Biochemist: The target is a Tyr recombinase domain-containing protein from Achromobacter: MSEVLQVVQHIDEHFNAIWRNYFEVAFFTGVRPSEQIALQWPRVDLSREQIRIDRALVRRHNKATKTYKSRDVDLQGPALEAIRRQRQLTFEPGGHVFLNPETGKPFVDTADAVRKVLRPTLAALGIREAALYAEHLPPPEA

The starting nanobody, numbered sequentially along its chain, is: QVQLQESGGGLVQPGGSLRLSCAASGTDLSLKVVGWYRQAPGKERELVASIIRESITNYAESVEGRFTISRDNVKNTLYLQMNSLKPEDTAMYYCRDEKTNSWGQGTQVTVSS

Backbone model:
Amino acid sequence: MSEVLQVVQHIDEHFNAIWRNYFEVAFFTGVRPSEQIALQWPRVDLSREQIRIDRALVRRHNKATKTYKSRDVDLQGPALEAIRRQRQLTFEPGGHVFLNPETGKPFVDTADAVRKVLRPTLAALGIREAALYAEHLPPPEA
Amino acid sequence: QVQLQESGGGLVQPGGSLRLSCAASGTDLSLKVVGWYRQAPGKERELVASIIRESITNYAESVEGRFTISRDNVKNTLYLQMNSLKPEDTAMYYCRDEKTNSWGQGTQVTVSS
């Protein structure tokens, strides 16, 4: 079983559906954390099985930057199913795809995913963080 | 300590109705993401219905129009009204607060064919 599947299974068992879906989308699309927490439902096109990435959260501001160009990202297998599950959980018109499970509101930064979920999961499984970046995670953000 | 206690399951004929309850303690179900999940034998657990904060509801396509999720914030209790039950609704039903990492024991719903 790949290390990604072990991580997703651990998150499903020990955290919650929002975090399980979050990391499946991250691993299987490669979008940056700041882009993923900014993603809103109008940018999700399930009939084309795509998401449009056109903004990122930058220093607590959710906006498109002048240097940031939009792109369409295909949703394959696990990411598509994760978005479908997430829609059944958090959809509201014009709302964010991923909500902070503690507040029910959009995330204000990317720190919780790494500090509270990913790193404890990697520690529990004995997986080195560098191995995950080599295969499946987007590059660390600057 | 967070506890979620499901109840209200049982054996029912097709076309019947059941009302599931989920009493919570140690957590406040209001203004959060909460929902009902189910797991049939040999299948993965699936979300059935959710409610966000005050009143935004979402349903799985297979239950829309037949099931209604609601919440009583005074009693800190989540409900699932299940009408027009079908054999494929047979499953163990669980409530979940997406803030917590725990599941309750669940309540069995069995719809005889």

Structural biologist: All structures and effects on binding here come from computed models of the complex, not from measurements.

Biochemist: What does T100S do in the nanobody's CDR3?

Structural biologist: Predicted affinity falls. Thr100 only grazes the target's Phe15, yet removing its methyl group leaves no reliably modelled complex. So faint a contact doesn't explain the loss. The starting sequence remains the working design.

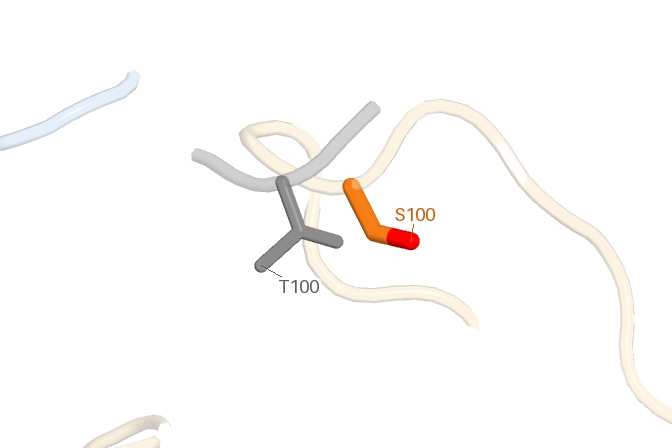
The T100S site, with no target residue near enough to draw; close-ups show old side chains in gray, new ones in orange and target residues in blue. The close-ups each come from a single predicted structure, whose polar contacts are dashed; a bond that most other predictions lack is treated as absent in the text.

Biochemist: And R53Y, in CDR2?

Structural biologist: Predicted binding is much weaker, so Arg53 stays. Arginine forms a salt bridge with the target's Glu92 and a hydrogen bond to its Gly104 backbone. Tyrosine has no positive charge to offer the glutamate, which may be why the mutant finds no convincing placement.

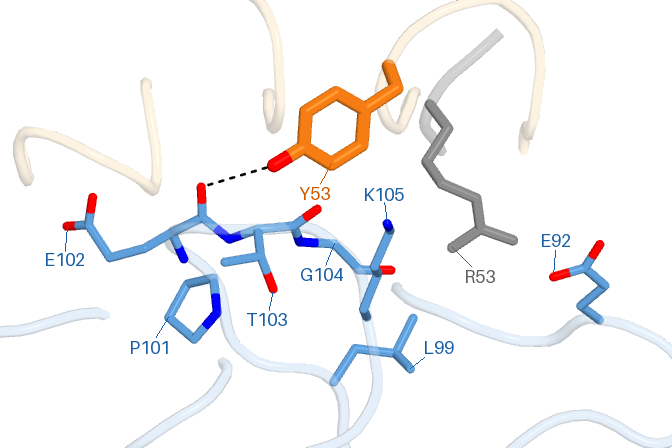
R53Y beside target residues Glu92, Gly104 and Lys105.

Biochemist: How does N101G fare in CDR3?

Structural biologist: The modelled interface improves, and this becomes the working design. Asn101 hydrogen-bonds to the target's His14 backbone and rests against His14 and Phe15, whereas glycine merely brushes Phe15 and Asn16. The binder's Asn58 also loses its packing against target Gln88. Lost contacts hardly explain a gain, but glycine's backbone freedom may let the loop settle more comfortably.

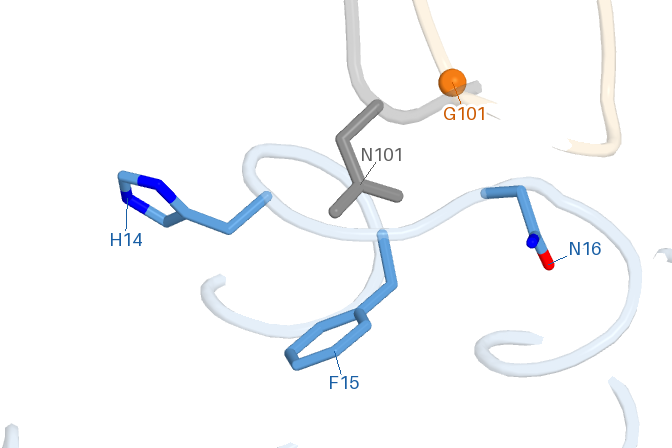
N101G with the target's His14, Phe15 and Asn16.

Biochemist: What about R96S, at the base of CDR3?

Structural biologist: Predicted affinity drops sharply, and the edit is discarded. In the working design, Arg96 hydrogen-bonds to the target's Asp12 backbone and lies against its Asn16. Serine is probably too short to span that gap, and no dependable binding mode emerges.

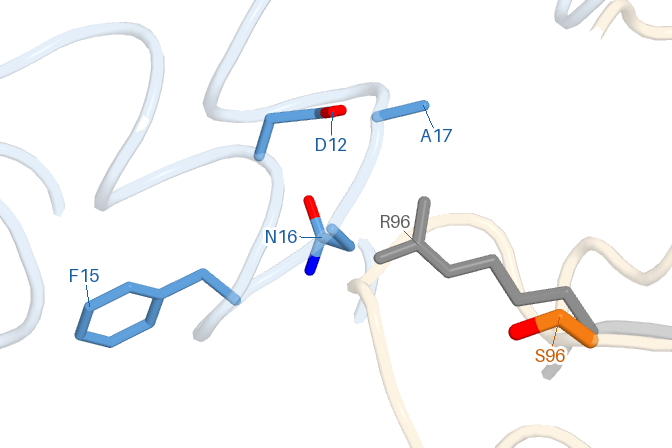
R96S laid onto the earlier design's pose, near target Asp12, Phe15 and Asn16.

Biochemist: What happens with T100S now that Gly101 is its neighbour?

Structural biologist: This time predicted affinity rises, and Ser100 joins the working design. Serine skims the target's Phe15 just as threonine does, so the differences lie elsewhere. The binder's Lys32 gains contacts with target Glu102 and Thr103, while its Lys99 loses a salt bridge to Glu102. The edit's effect depends on its background, perhaps because the adjacent glycine changes how the loop can bend.

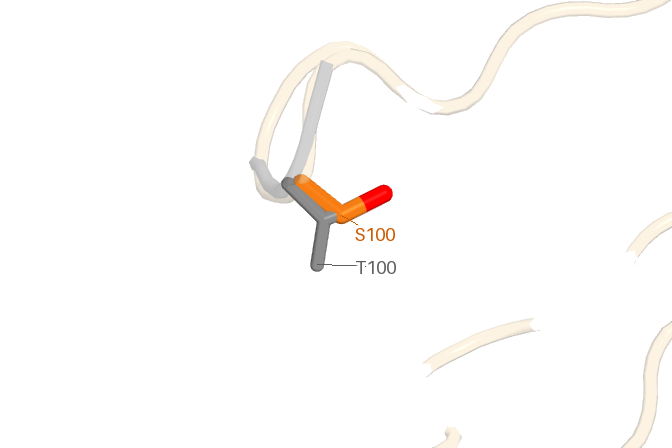
The T100S site, with no target residue close enough to appear.

Biochemist: R96K keeps the positive charge at the CDR3 base. What is the result?

Structural biologist: The modelled interface deteriorates badly, so we keep arginine. Lysine lacks the hydrogen bond to the target's Asp12 backbone and makes only glancing contact with Asn16 and Ala17. The binder's Lys32 also comes away from target Glu102 and Thr103. Charge alone seems insufficient; arginine's reach and its flat guanidinium group, rich in hydrogen-bond donors, probably matter.

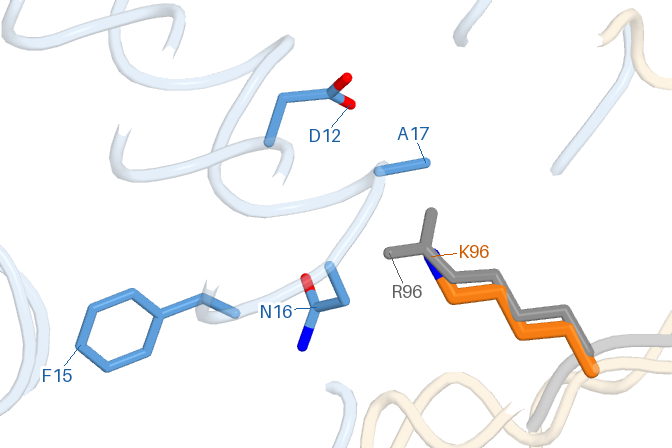
R96K among the target's Asp12, Phe15, Asn16 and Ala17.

Biochemist: Back in CDR2, what does N58D give?

Structural biologist: Far lower predicted affinity, so Asn58 is retained. It sits against the target's Gln88 and Phe91 and hydrogen-bonds to the Phe91 backbone. Aspartate has nearly the same shape, but replaces the amide's donor group with a charged oxygen. That plausibly spoils the pairing, and the complex cannot be modelled with confidence.

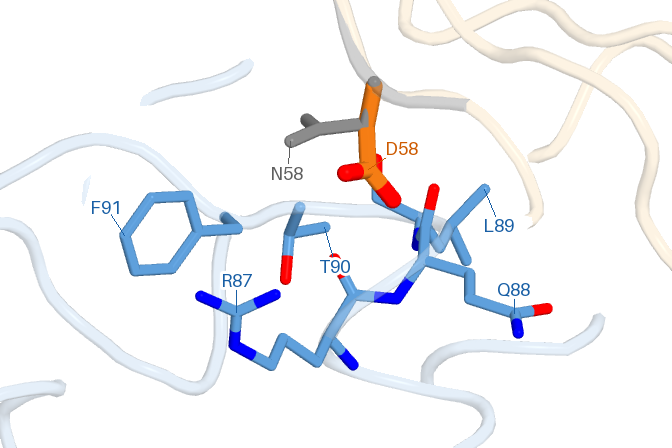
N58D superimposed on the earlier design's pose, beside target Gln88 and Phe91.

Biochemist: And V33I, in CDR1?

Structural biologist: Predicted affinity is essentially unchanged, and the working design keeps valine. Val33 nestles against the target's Ile18 and Leu89. Isoleucine holds on to Leu89 but trades Ile18 for Leu99 and Gly104, while the binder's Lys32 loses contact with target Glu102. This hydrophobic patch appears to accept an extra methylene without rewarding it.

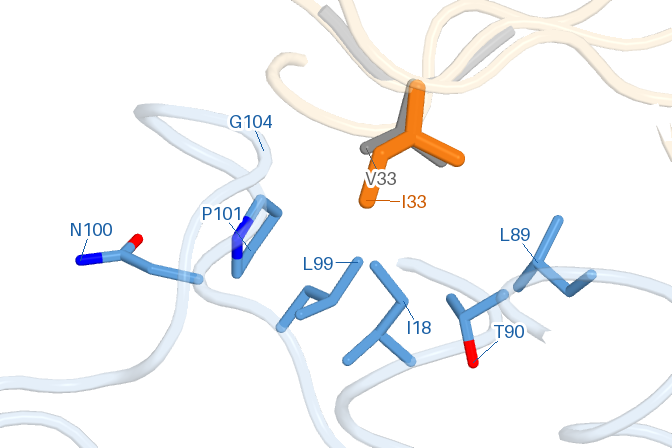
V33I with target residues Ile18, Leu89, Leu99 and Gly104.

Biochemist: How does E98L in CDR3 turn out?

Structural biologist: Predicted binding weakens greatly, and Glu98 stays. It bonds through its own backbone to the target's Asn16, hydrogen-bonds to the Ala17 backbone, and lies against Asn16 and Leu89. Leucine might seem a natural partner for Leu89, but its side chain cannot accept a hydrogen bond. Losing that polar anchor could explain why the mutant has no trustworthy pose.

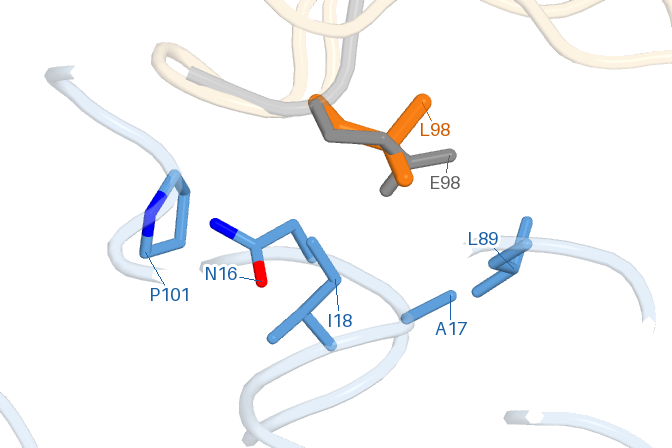
E98L near the target's Asn16, Ala17, Ile18 and Leu89.

Biochemist: What about K99M, one residue along?

Structural biologist: Predicted affinity is much lower, so that edit is dropped. The binder's Lys99 rests against target Glu102, whereas the methionine mutant has no clear docking position. Methionine is similarly long but neutral, which suggests that a positive charge near the glutamate helps even without a steady salt bridge.

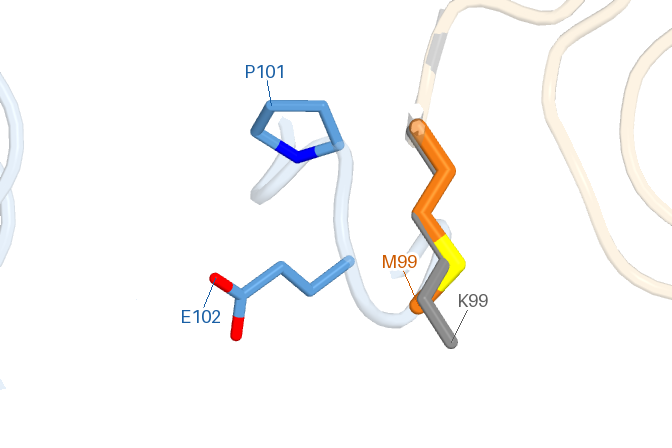
K99M next to target Pro101 and Glu102.

Biochemist: What does N58K do in CDR2?

Structural biologist: The modelled interface deteriorates severely, and asparagine stays. With no credible placement for the mutant, nothing can be seen replacing Asn58's contacts with target Gln88 and Phe91. Both a negative and a positive replacement fare poorly, so I infer that a compact, neutral amide suits the Phe91 backbone.

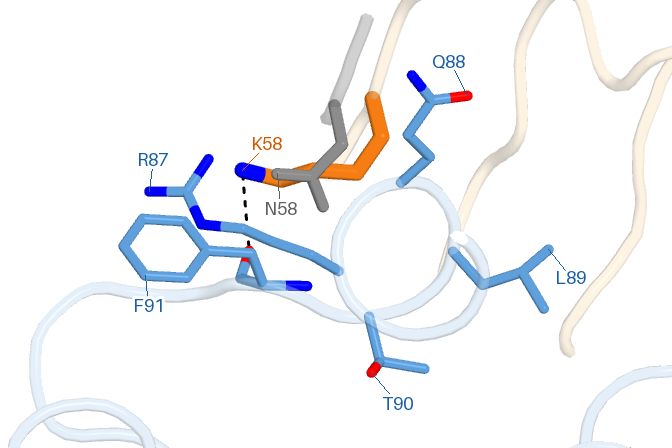
N58K beside the target's Gln88, Thr90 and Phe91.

Biochemist: And S30A, in CDR1?

Structural biologist: Predicted binding is weaker, so we keep Ser30. Serine just reaches the target's Glu102, while alanine makes no lasting contact. The hydroxyl may suit this polar edge, though the contact is too marginal to make that a firm explanation.

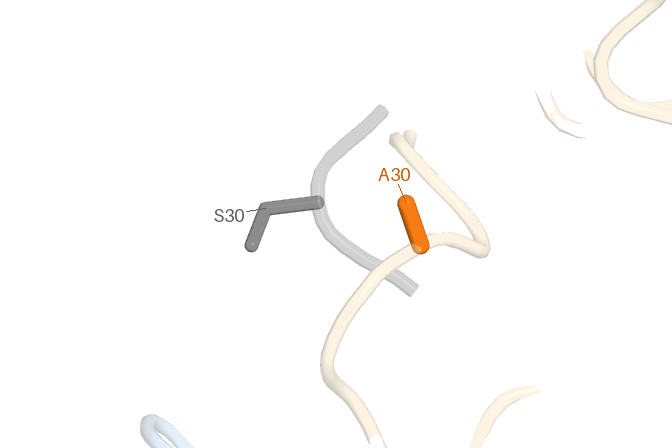
S30A with the old binder laid onto the new pose and no target residue near enough to draw.

Biochemist: How does R96T compare at the base of CDR3?

Structural biologist: Predicted affinity falls steeply, leaving the working design as it is. Threonine gives no reliable complex and presumably cannot reach the target's Asp12 and Asn16 as Arg96 does. Together with serine and lysine, it points to a need for arginine's particular length and hydrogen-bonding geometry.

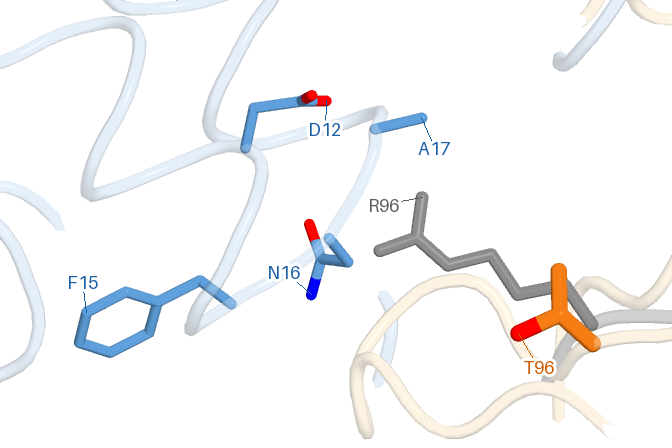
R96T placed on the earlier design's pose, near target Asp12, Phe15 and Asn16.

Biochemist: What comes of G101S, further along that loop?

Structural biologist: Much weaker predicted binding, so Gly101 remains. Glycine only lightly touches the target's Phe15 and Asn16, yet adding a small side chain leaves the pose uncertain. Since glycine also outperforms asparagine, the position probably benefits from flexibility or from having no side chain to accommodate.

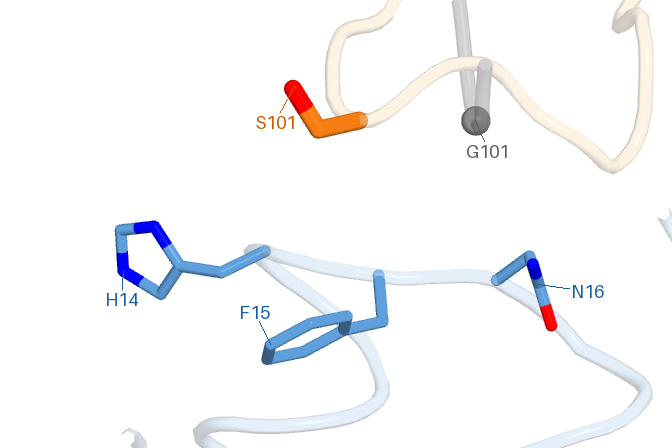
G101S alongside the target's His14, Phe15 and Asn16.

Biochemist: What does D28I do in CDR1?

Structural biologist: Predicted affinity is higher, and Ile28 enters the working design. Neither aspartate nor isoleucine makes a persistent contact with the target, so contacts don't account for the gain. Removing a negative charge or reshaping CDR1 could contribute, but both are guesses.

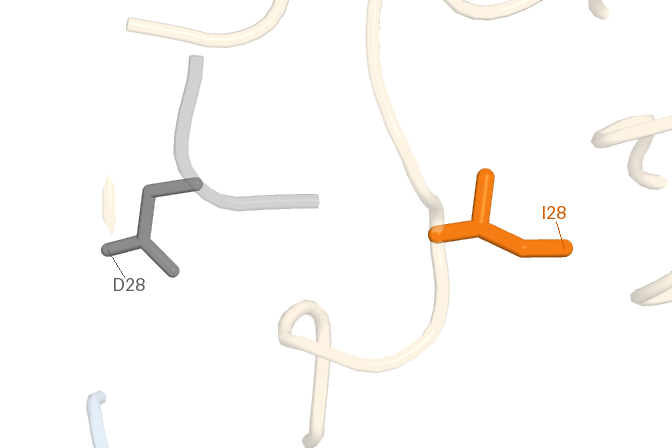
D28I with the old binder overlaid on the new pose and no target residue close enough to show.

Biochemist: And V33F, in the same loop?

Structural biologist: Predicted affinity is far lower, so Val33 stays. Phenylalanine keeps the target's Ile18 and reaches Thr90, Leu99, Pro101 and Gly104, but gives up Leu89. The binder's Lys32 also loses target Glu102, and its Arg53 loses target Lys105. Given that isoleucine is tolerated, the ring is probably too bulky, touching more residues while unsettling its neighbours.

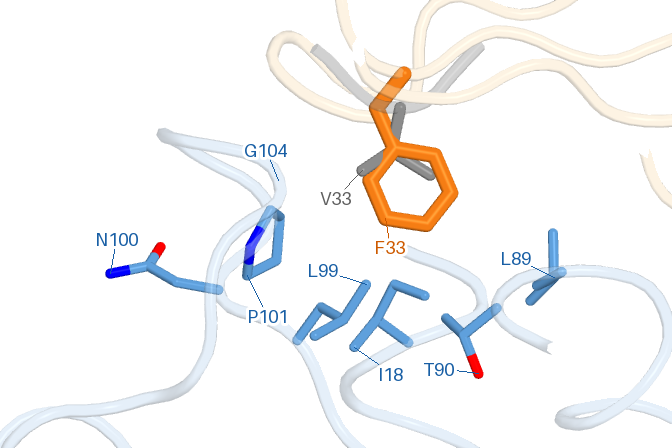
V33F among target residues Ile18, Leu89, Thr90, Leu99, Pro101 and Gly104.

Biochemist: Which design is best overall?

Structural biologist: The one carrying D28I+T100S+N101G, with a confidently modelled interface and much stronger predicted binding than the start. Its sequence is: QVQLQESGGGLVQPGGSLRLSCAASGTILSLKVVGWYRQAPGKERELVASIIRESITNYAESVEGRFTISRDNVKNTLYLQMNSLKPEDTAMYYCRDEKSGSWGQGTQVTVSS

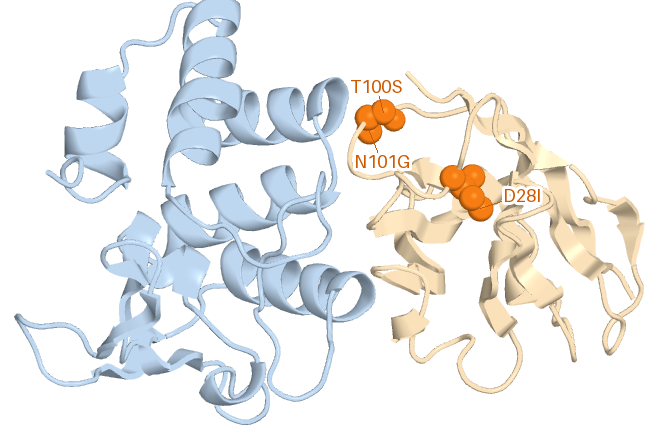
The whole final complex, with the target in pale blue, the binder in pale orange and side chains that differ from the start as orange spheres.

Biochemist: So what does this target want from a binder?

Structural biologist: The predictions favor a snug hydrophobic centre ringed by specific polar partners. The binder's Val33, Leu47 and Ser50 gather around target Leu89, and Ile52 covers target Thr90 and Leu99. Of these, only position 33 is varied, and it suits a modest branched aliphatic side chain.

Around that centre, they favor the binder's Arg53 against target Glu92, the amide of Asn58 at the target's Phe91 backbone, Glu98 at target Asn16 and Ala17, and Lys32 and Lys99 near target Glu102. Arginine is also preferred at binder position 96, although its contacts are not evident in the final model. At the margins, the binder does best with Ile28, Ser30 and Gly101, plus Ser100 once that glycine is present.

The models argue against an aromatic ring at binder position 33, a charge at 58, a side chain at 101, or any of the tested replacements at 53, 96, 98 and 99. The predicted gains all come from the fringe of the interface, with its main anchors left in place.